Side-chain changes in a nanobody modelled against a Microbacterium MarR-type protein

The target is an HTH MarR-type domain-containing protein from Microbacterium.

Target sequence: MSTSSVPPPGDQVYAGLQRTDLRRSMSRFVDWATDIRLRRQIMKDCSFPSDNLIEFLVVNHLAFNGPMRPVDLANALSQSKTNISKVLKRVEEIGLIDRRSTDDDGRGVLVVLTAHGAQVGARIVARVGHDIDSVFELWDEEDVETLQRLMARLVSDLDAASIVRGRIAR

Starting nanobody, numbered sequentially along the chain: QVKLEESGGGLVQAGGSLRLSCAASGRTSSIILMGWFRQTPGKERELVAAIYPEVNITHYADSVKGRFTISRDNAKSTVYLQMNSLKPEDTAVYYCAAILRGAFYVYWGPGTQVTVSS

This is the structural model for those sequences.
């Protein structure tokens, strides 16, 4: 960043000046969590059997969230219905996913990891966990526990704000 | 956090059977996948069988299809691996594993030895 360490005057007039460092930290965390270069490194370290990022993200979502409908995967990955269908076909051809009918629906389809897909998924989960553990390696356990409590509270409050905002907007 | 404990391993002659159990305790309602891996010295752990509890879907490694059956008892948070027609190649340490929704860890049991003598 070549921008100066002195903030523009406009930033100082916002009511949340005391929270400027928090907003910056949250933004940098989101940048880190969504960094394509990090995801490609994880793909390499896990010996993912393709170089396609979206195929990796399909397996990644299934590994962390369990079985998903194709429409939910499309939404989660910001992909069109047509594109997610093509991606799922390729991941299925590689042998990492399968499609199963639900017992109750007969019309419902869930995308699940195959045995091979689950093995790849376990490597992804373990690799991501290693990175997280490395970040907290020198932290006191009490601080990690506090962060966990405060993050849980934040997520709960964000969910509540979304519900209230939606009702007010109607 | 989940704790896994395996039981049921041992020595058996080729063609015999064993039943492995894995009891889960802790935050078991968040488990999205449970399964069995096995490992021989000098090799990476390989998946043997897995089950998705929410949808009761199972998967097997090709080397065990038709011989091994994974099942579960939701009331006890326990997963079983019925191992029939055992071969010397099935000799390994068998580890129970679980993946929880949103967690960044694979939870492992301590492992149980299965030895198949010819």
């Amino acid at each position: 960043m070549s921008t100066s360490s002195v903030p523009p005057p406009g930033d100082q007039v916002y009511a949340g000046l005391q929270r400027t460092d928090l907003r910056r930290s949250m933004s940098r965390f989101v940048d880190w969590a969504t960094d394509i270069r990090l995801r490609r490194q994880i793909m390499k370290d896990c010996s993912f059997p393709s170089d396609n990022l979206i195929e990796f993200l399909v397996v990644n979502h299934l590994a962390f969230n369990g079985p998903m409908r194709p429409v939910d995967l499309a939404n989660a990955l910001s992909q069109s219905k047509t594109n997610i269908s093509k991606v799922l076909k390729r991941v299925e051809e590689i042998g990492l996913i399968d499609r199963r009918s639900t017992d109750d629906d007969g019309r419902g389809v869930l995308v699940v990891l195959t045995a091979h897909g689950a093995q790849v998924g376990a490597r992804i989960v373990a690799r991501v966990g290693h990175d997280i553990d490395s970040v907290f390696e020198l932290w006191d356990e009490e601080d990690v526990e506090t962060l966990q409590r405060l993050m849980a509270r934040l997520v709960s409050d964000l969910d509540a704000a979304s519900i209230v905002r939606g009702r007010i907007a109607r | 956090q989940v704790k896994l404990e395996e039981s049921g391993g041992g020595l058996v002659q080729a063609g015999g059977s064993l039943r492995l159990s894995c009891a889960a305790s802790g935050r078991t309602s968040s488990i999205i996948l449970m399964g069995w891996f096995r490992q021989t010295p000098g090799k990476e752990r390989e998946l043997v069988a897995a089950i998705y509890p929410e949808v009761n879907i199972t998967h097997y490694a090709d080397s065990v299809k038709g011989r091994f059956t994974i099942s579960r008892d939701n009331a006890k948070s326990t997963v079983y691996l019925q191992m029939n027609s055992l071969k010397p190649e099935d000799t390994a340490v068998y580890y129970c594993a679980a993946i929880l929704r949103g967690a960044f860890y694979v939870y492992w049991g301590p492992g149980t030895q299965v030895t198949v003598s010819s």

All structures were computed, and every effect on binding is a prediction drawn from them rather than a measurement.

Trial 1. Phe104Pro changed a CDR3 residue that lay against target Phe64 and Val128 and shared a backbone hydrogen bond with target Gly129. Its predicted effect on binding, judged against the starting design, was an improvement, and it was carried forward. Proline kept the hydrogen bond and rested on the target helix at Val128, Gly129 and Ile132. Binder Phe37, Leu47 and Tyr105 also gained contacts, with target Ala122, Gln119 and Gly129 respectively. The compact ring may have stiffened the loop and let the nanobody sit closer to the helix.

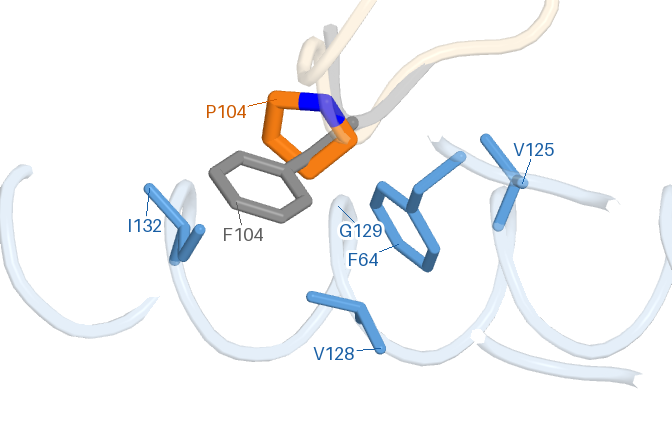
Phe104Pro beside target Phe64, Val128, Gly129 and Ile132, with the old side chain in gray, the new one in orange and target residues in blue. Only one of the repeated predictions is pictured each time, with dashes for its possible hydrogen bonds; the description keeps to bonds found in a majority of the models.

Trial 2. Tyr105Trp replaced the next CDR3 residue, which touched target Gly129 and Asp133 and hydrogen-bonded to the latter. Once it was introduced, the nanobody became a weaker binder in the model, and the change was dropped. Tryptophan kept the hydrogen bond but lay against target Gly129 and Ile132, while binder Tyr52 lost contact with target Val112. The larger ring may have shifted the binder at a cost elsewhere.

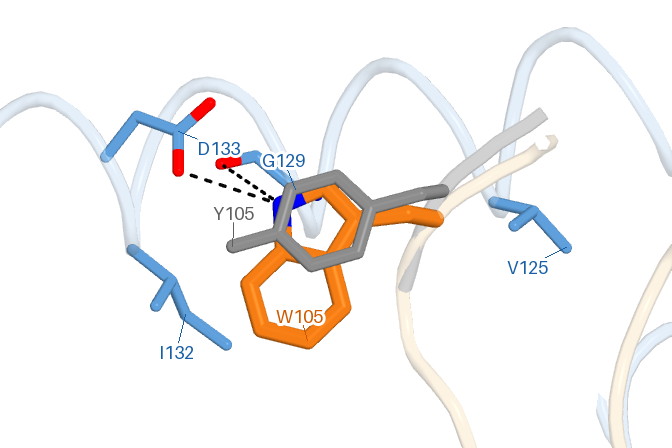
Tyr105Trp with target Gly129, Ile132 and Asp133.

Trial 3. Tyr52Ile altered a CDR2 residue that rested on target Pro67 and Val112. The prediction was a large regression from the running best, so tyrosine stayed. The variant could not be placed reliably on the target, leaving no contacts to interpret. Aromatic rings often stack well against proline, and a short, branched side chain probably could not supply the same flat surface.

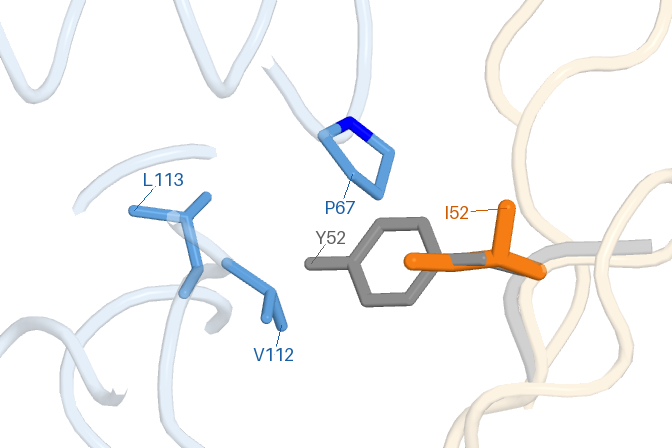
Tyr52Ile, overlaid on the earlier design's pose, with target Pro67, Val112 and Leu113.

Trial 4. Ile32Asn fell in CDR1, where isoleucine contacted target Phe64, Asn65 and Gly66. Predicted binding deteriorated versus the running best, and the change was not kept. The variant's position on the target was uncertain. Asparagine is similar in size but polar, so the loss of a nonpolar surface beside target Phe64 is a plausible cause.

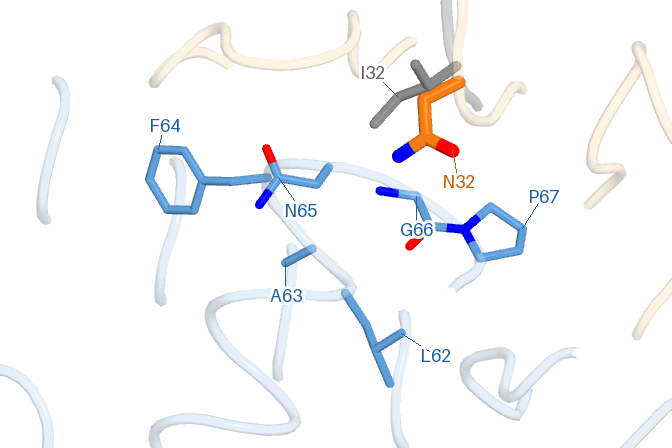
Ile32Asn with target Phe64, Asn65 and Gly66.

Trial 5. Tyr52Arg put a long, positively charged side chain in place of the CDR2 ring that touched target Pro67 and Val112. Computationally, this binder compared very unfavorably with the running best and was set aside. No dependable binding arrangement emerged. Arginine has ample reach, but its flexibility and charge presumably suited these nonpolar residues poorly.

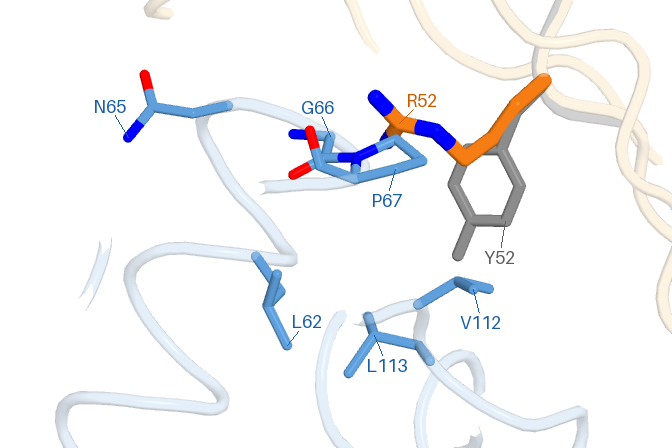
Tyr52Arg, overlaid on the earlier design's pose, with target Pro67, Val112 and Leu113.

Trial 6. Tyr105Lys removed the CDR3 ring that lay against target Gly129 and Asp133 and hydrogen-bonded to the aspartate. Carrying it, the binder was expected to attach much more firmly, and it became the running best. Lysine only grazed target Val125 and showed no salt bridge to Asp133, so the contacts did not explain the gain. Together with trial 2, this suggested that a bulky ring was a burden here, although a positive charge near the aspartate may also have helped.

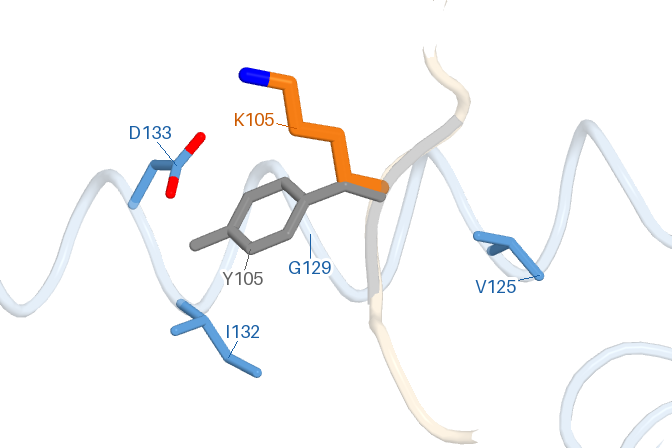
Tyr105Lys with target Val125, Gly129 and Asp133.

Trial 7. Ile32Arg replaced the CDR1 isoleucine, then in contact with target Phe64 and Asn65. Judged against the running best, the predicted effect was a large reduction in binding, and isoleucine was retained. The model gave no trustworthy placement for the variant. As with asparagine, a polar group probably suited this spot poorly, and arginine added length and charge.

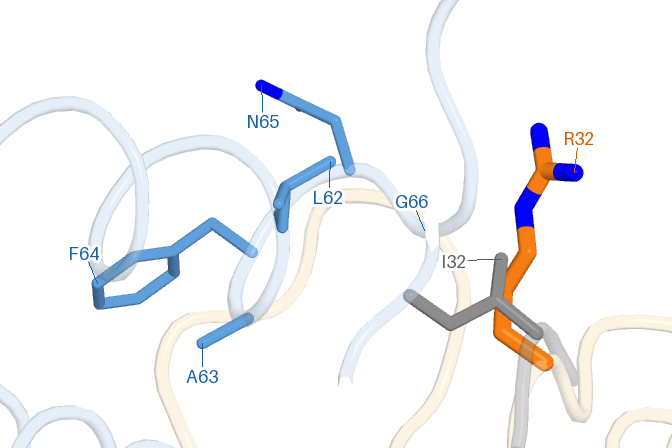
Ile32Arg with target Phe64, Asn65 and Gly66.

Trial 8. Gly102Trp added a large side chain to a CDR3 residue whose backbone hydrogen-bonded to that of target Phe64. With it, the nanobody became a far weaker binder in the model, so glycine remained. Tryptophan merely brushed target Phe64 and Asn65, the hydrogen bond disappeared, and binder Pro104 lost contact with target Gly129. Glycine's small size and conformational freedom probably allowed the two backbones to meet.

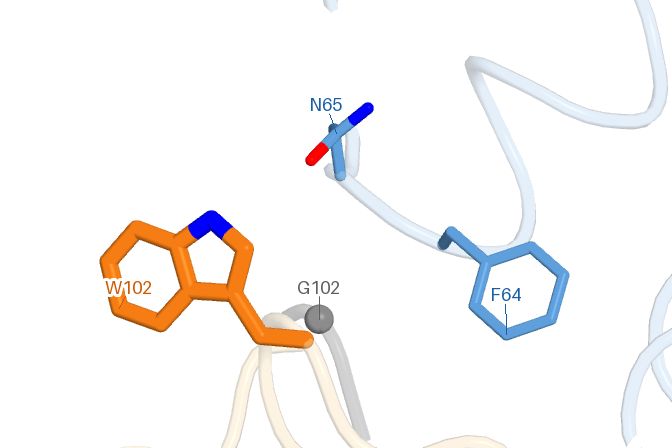
Gly102Trp with target Phe64 and Asn65.

Trial 9. Tyr52Gln substituted a neutral amide for the CDR2 ring resting on target Pro67. The predicted result was a regression from the running best, and the change was discarded. Glutamine hydrogen-bonded to the backbone of target Leu113, and binder Ile99 and Val106 gained contacts with target Val125 and Ala126. However, binder Leu47 lost target Ala118, binder Val55 lost target Leu110, and binder His59 lost a hydrogen bond to target Arg100. The ring thus appeared to help seat the surrounding residues.

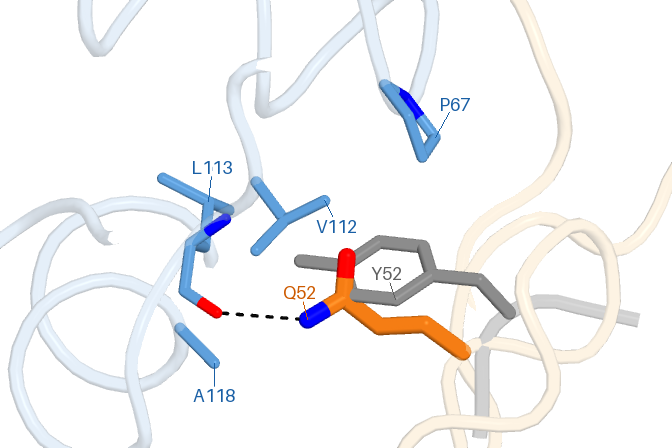
Tyr52Gln with target Pro67, Leu113 and Ala118.

Trial 10. Val55Thr exchanged a methyl group for a hydroxyl in the CDR2 residue that touched target Leu110. Modelled binding fell below that of the running best, and valine was kept. Threonine made only glancing contact with target Pro67 and Leu110. Because the two side chains have nearly the same shape, the result suggested a preference for a nonpolar partner beside the leucine.

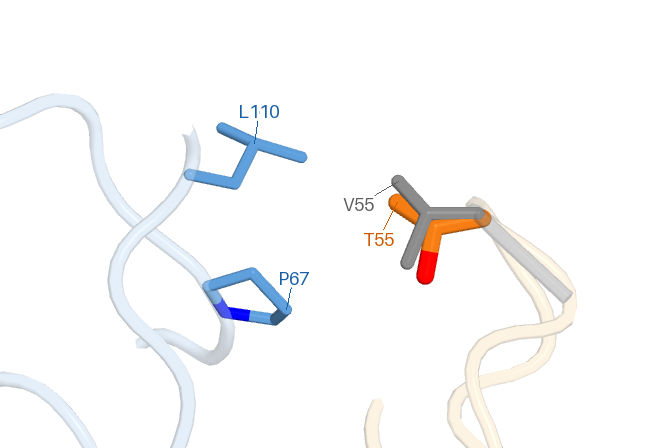
Val55Thr with target Pro67 and Leu110.

Trial 11. Tyr52Glu introduced an acid at the CDR2 position that lay against target Pro67. Computationally, the variant bound much less favorably than the running best and was not pursued. Glutamate only skimmed target Pro67 and Leu113. The contacts lost with glutamine were lost again, despite gains by binder Leu47 and Val106 at target Gln119 and Ala126. Unlike glutamine, glutamate cannot normally donate a hydrogen bond from its side chain, and an unpaired charge probably added to the cost of removing the ring.

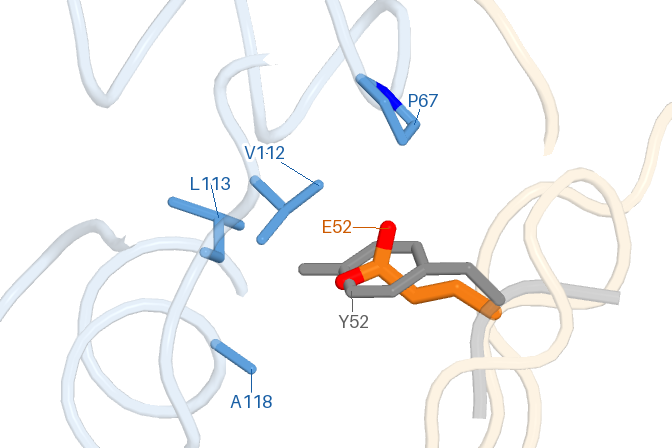
Tyr52Glu with target Pro67, Leu113 and Ala118.

Trial 12. Leu33Ile changed a CDR1 residue that had no persistent contact with the target. Carrying it, the binder was predicted to attach much less firmly, so leucine stayed. Isoleucine made no lasting contact either, while binder Phe37 gained contact with target Gln119 and binder Tyr52 a hydrogen bond to the backbone of target Leu113. These contacts did not account for the loss. Branching nearer the backbone may have disturbed the nanobody's own loop packing.

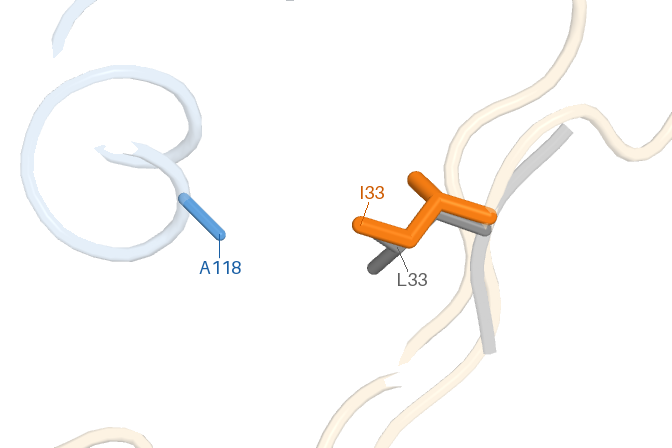
Leu33Ile with target Ala118.

Trial 13. Tyr52Asp placed a shorter acid where the CDR2 ring met target Pro67. Its predicted effect relative to the running best was a large reduction in binding, and it was rejected. How the variant would sit on the target remained unresolved. Like the other replacements here, aspartate lacked an aromatic face to cover the proline, which was the likeliest shared cause.

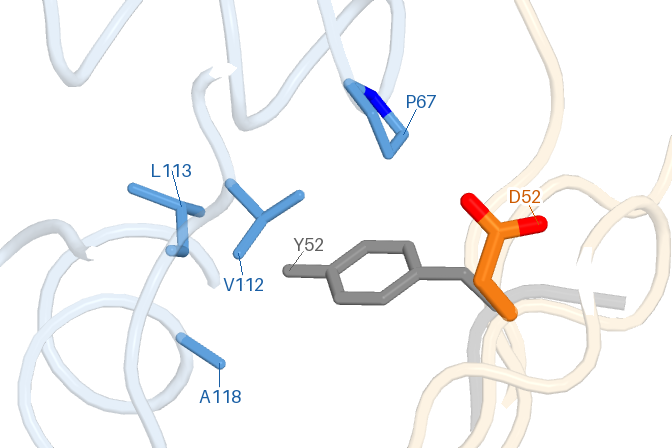
Tyr52Asp, overlaid on the earlier design's pose, with target Pro67, Val112 and Leu113.

Trial 14. Ile99Met altered a CDR3 residue in only marginal contact with target Ala63, Ala122 and Val125. Once it was introduced, the nanobody became a tighter binder in the model and took over as the running best. Methionine settled against target Ala63 and Ala122, and binder Tyr52 gained a hydrogen bond to the backbone of target Leu113. The longer, unbranched side chain probably reached into space beside the small alanines that isoleucine had left unfilled.

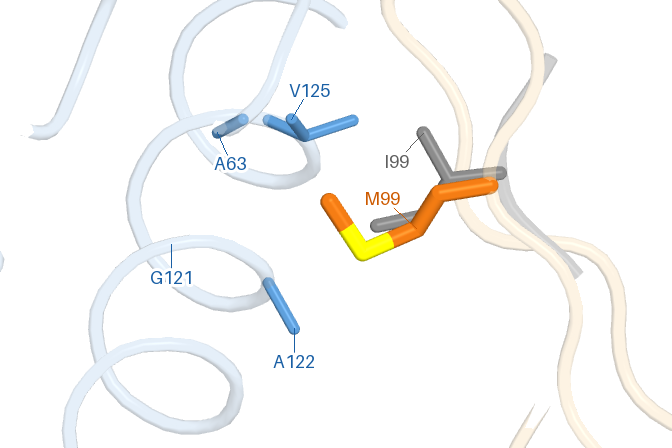
Ile99Met with target Ala63, Ala122 and Val125.

Trial 15. Ser29Phe enlarged a CDR1 residue that did not consistently touch the target. The prediction showed essentially no change from the running best, which was retained. Phenylalanine also stayed clear of the target, so the added nonpolar surface apparently had nothing there to bind.

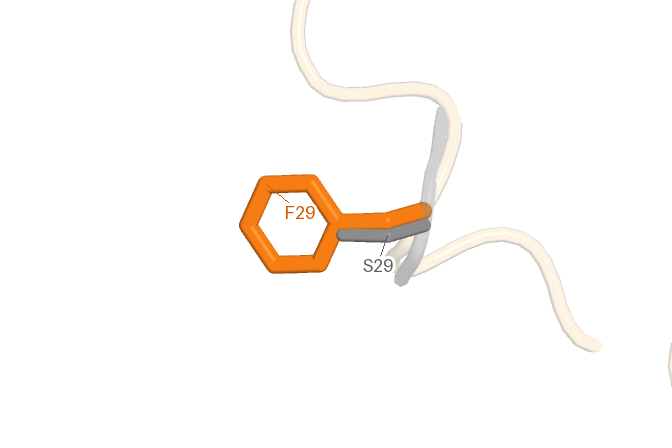
Ser29Phe, with no target residue near enough to be drawn.

Trial 16. His59Tyr replaced a CDR2 residue that lay against target Asp98 and Thr114. Predicted binding deteriorated sharply versus the running best, and histidine was kept. Tyrosine hydrogen-bonded to target Asp98 and Arg100 and also touched Val112, Thr114 and Ala115, while binder Ile57 lost contact with target Val112. The longer ring may have crowded its neighbor, but the contacts did not readily explain so large a loss. A wider set of contacts was no guarantee of a better prediction.

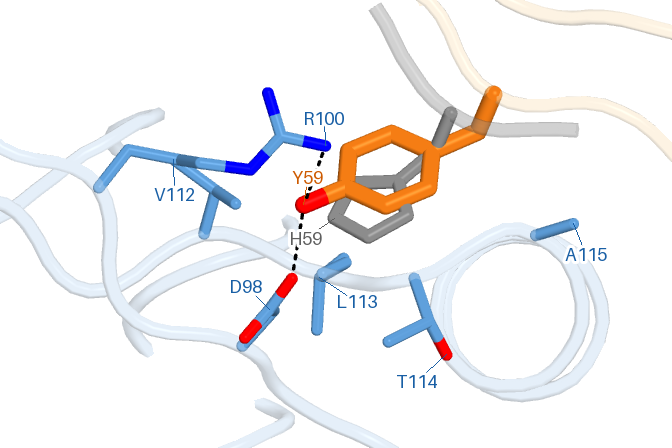
His59Tyr with target Asp98, Arg100, Val112 and Thr114.

Trial 17. Ser30Gly removed the side chain of a CDR1 residue with no lasting target contact. Computationally, the variant bound comparably to the running best and was not adopted. Glycine made no stable contact either, consistent with a position outside the interface.

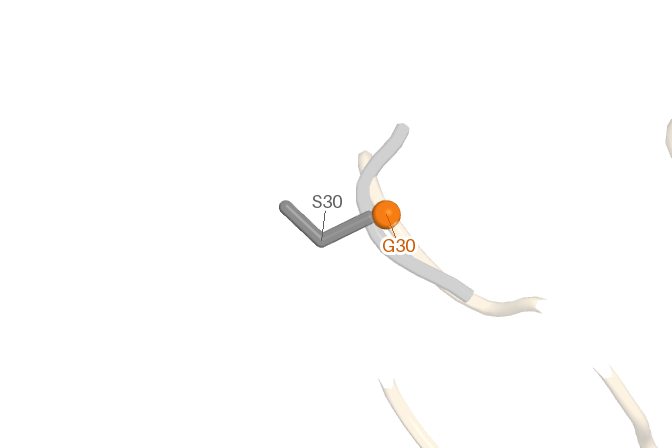
Ser30Gly, with no target residue near enough to be drawn.

The best design overall carried Ile99Met+Phe104Pro+Tyr105Lys, all in CDR3. It was predicted to bind far better than the starting nanobody, with a confidently modelled interface.

Final sequence: QVKLEESGGGLVQAGGSLRLSCAASGRTSSIILMGWFRQTPGKERELVAAIYPEVNITHYADSVKGRFTISRDNAKSTVYLQMNSLKPEDTAVYYCAAMLRGAPKVYWGPGTQVTVSS

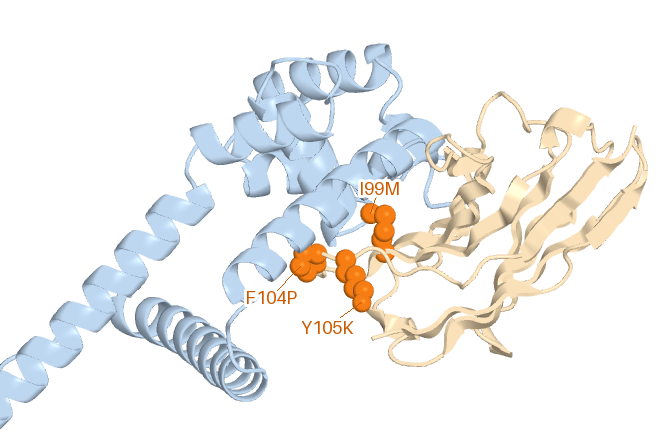
The final complex, with the target in pale blue, the binder in pale orange and the side chains that differ from the start as orange spheres.

Against this target, the predictions favored a CDR3 that fitted closely to the helices: a flexible, nonpolar methionine at binder position 99 for target Ala63 and Ala122, glycine at 102 for the backbone bond to target Phe64, and a compact proline at 104 against target Phe64, Val128, Gly129 and Ile132. Lysine was preferred to an aromatic ring at 105, despite making little contact. In the other loops, they favored the nonpolar Ile32 beside target Phe64, the aromatic Tyr52 on target Pro67 and Val112, the nonpolar Val55 against target Leu110, and histidine over tyrosine at 59.

Other binder residues contributed to the modelled interface but were never varied. In the framework, Glu44 formed a salt bridge with target Arg123, and Phe37 and Leu47 met the target helix between Ala115 and Gln119. In the loops, Ile57 and Thr58 engaged target Arg100, Arg101 hydrogen-bonded to the backbone of target Asn65, and Val106 lay against target Ala122 and Val125.

The predictions argued against polar or charged replacements at binder positions 32 and 55, loss of the ring at 52, added bulk at 59, 102 and 105, and even the conservative exchange of Leu33 for isoleucine. The changes tried at 29 and 30, away from the target, made little predicted difference.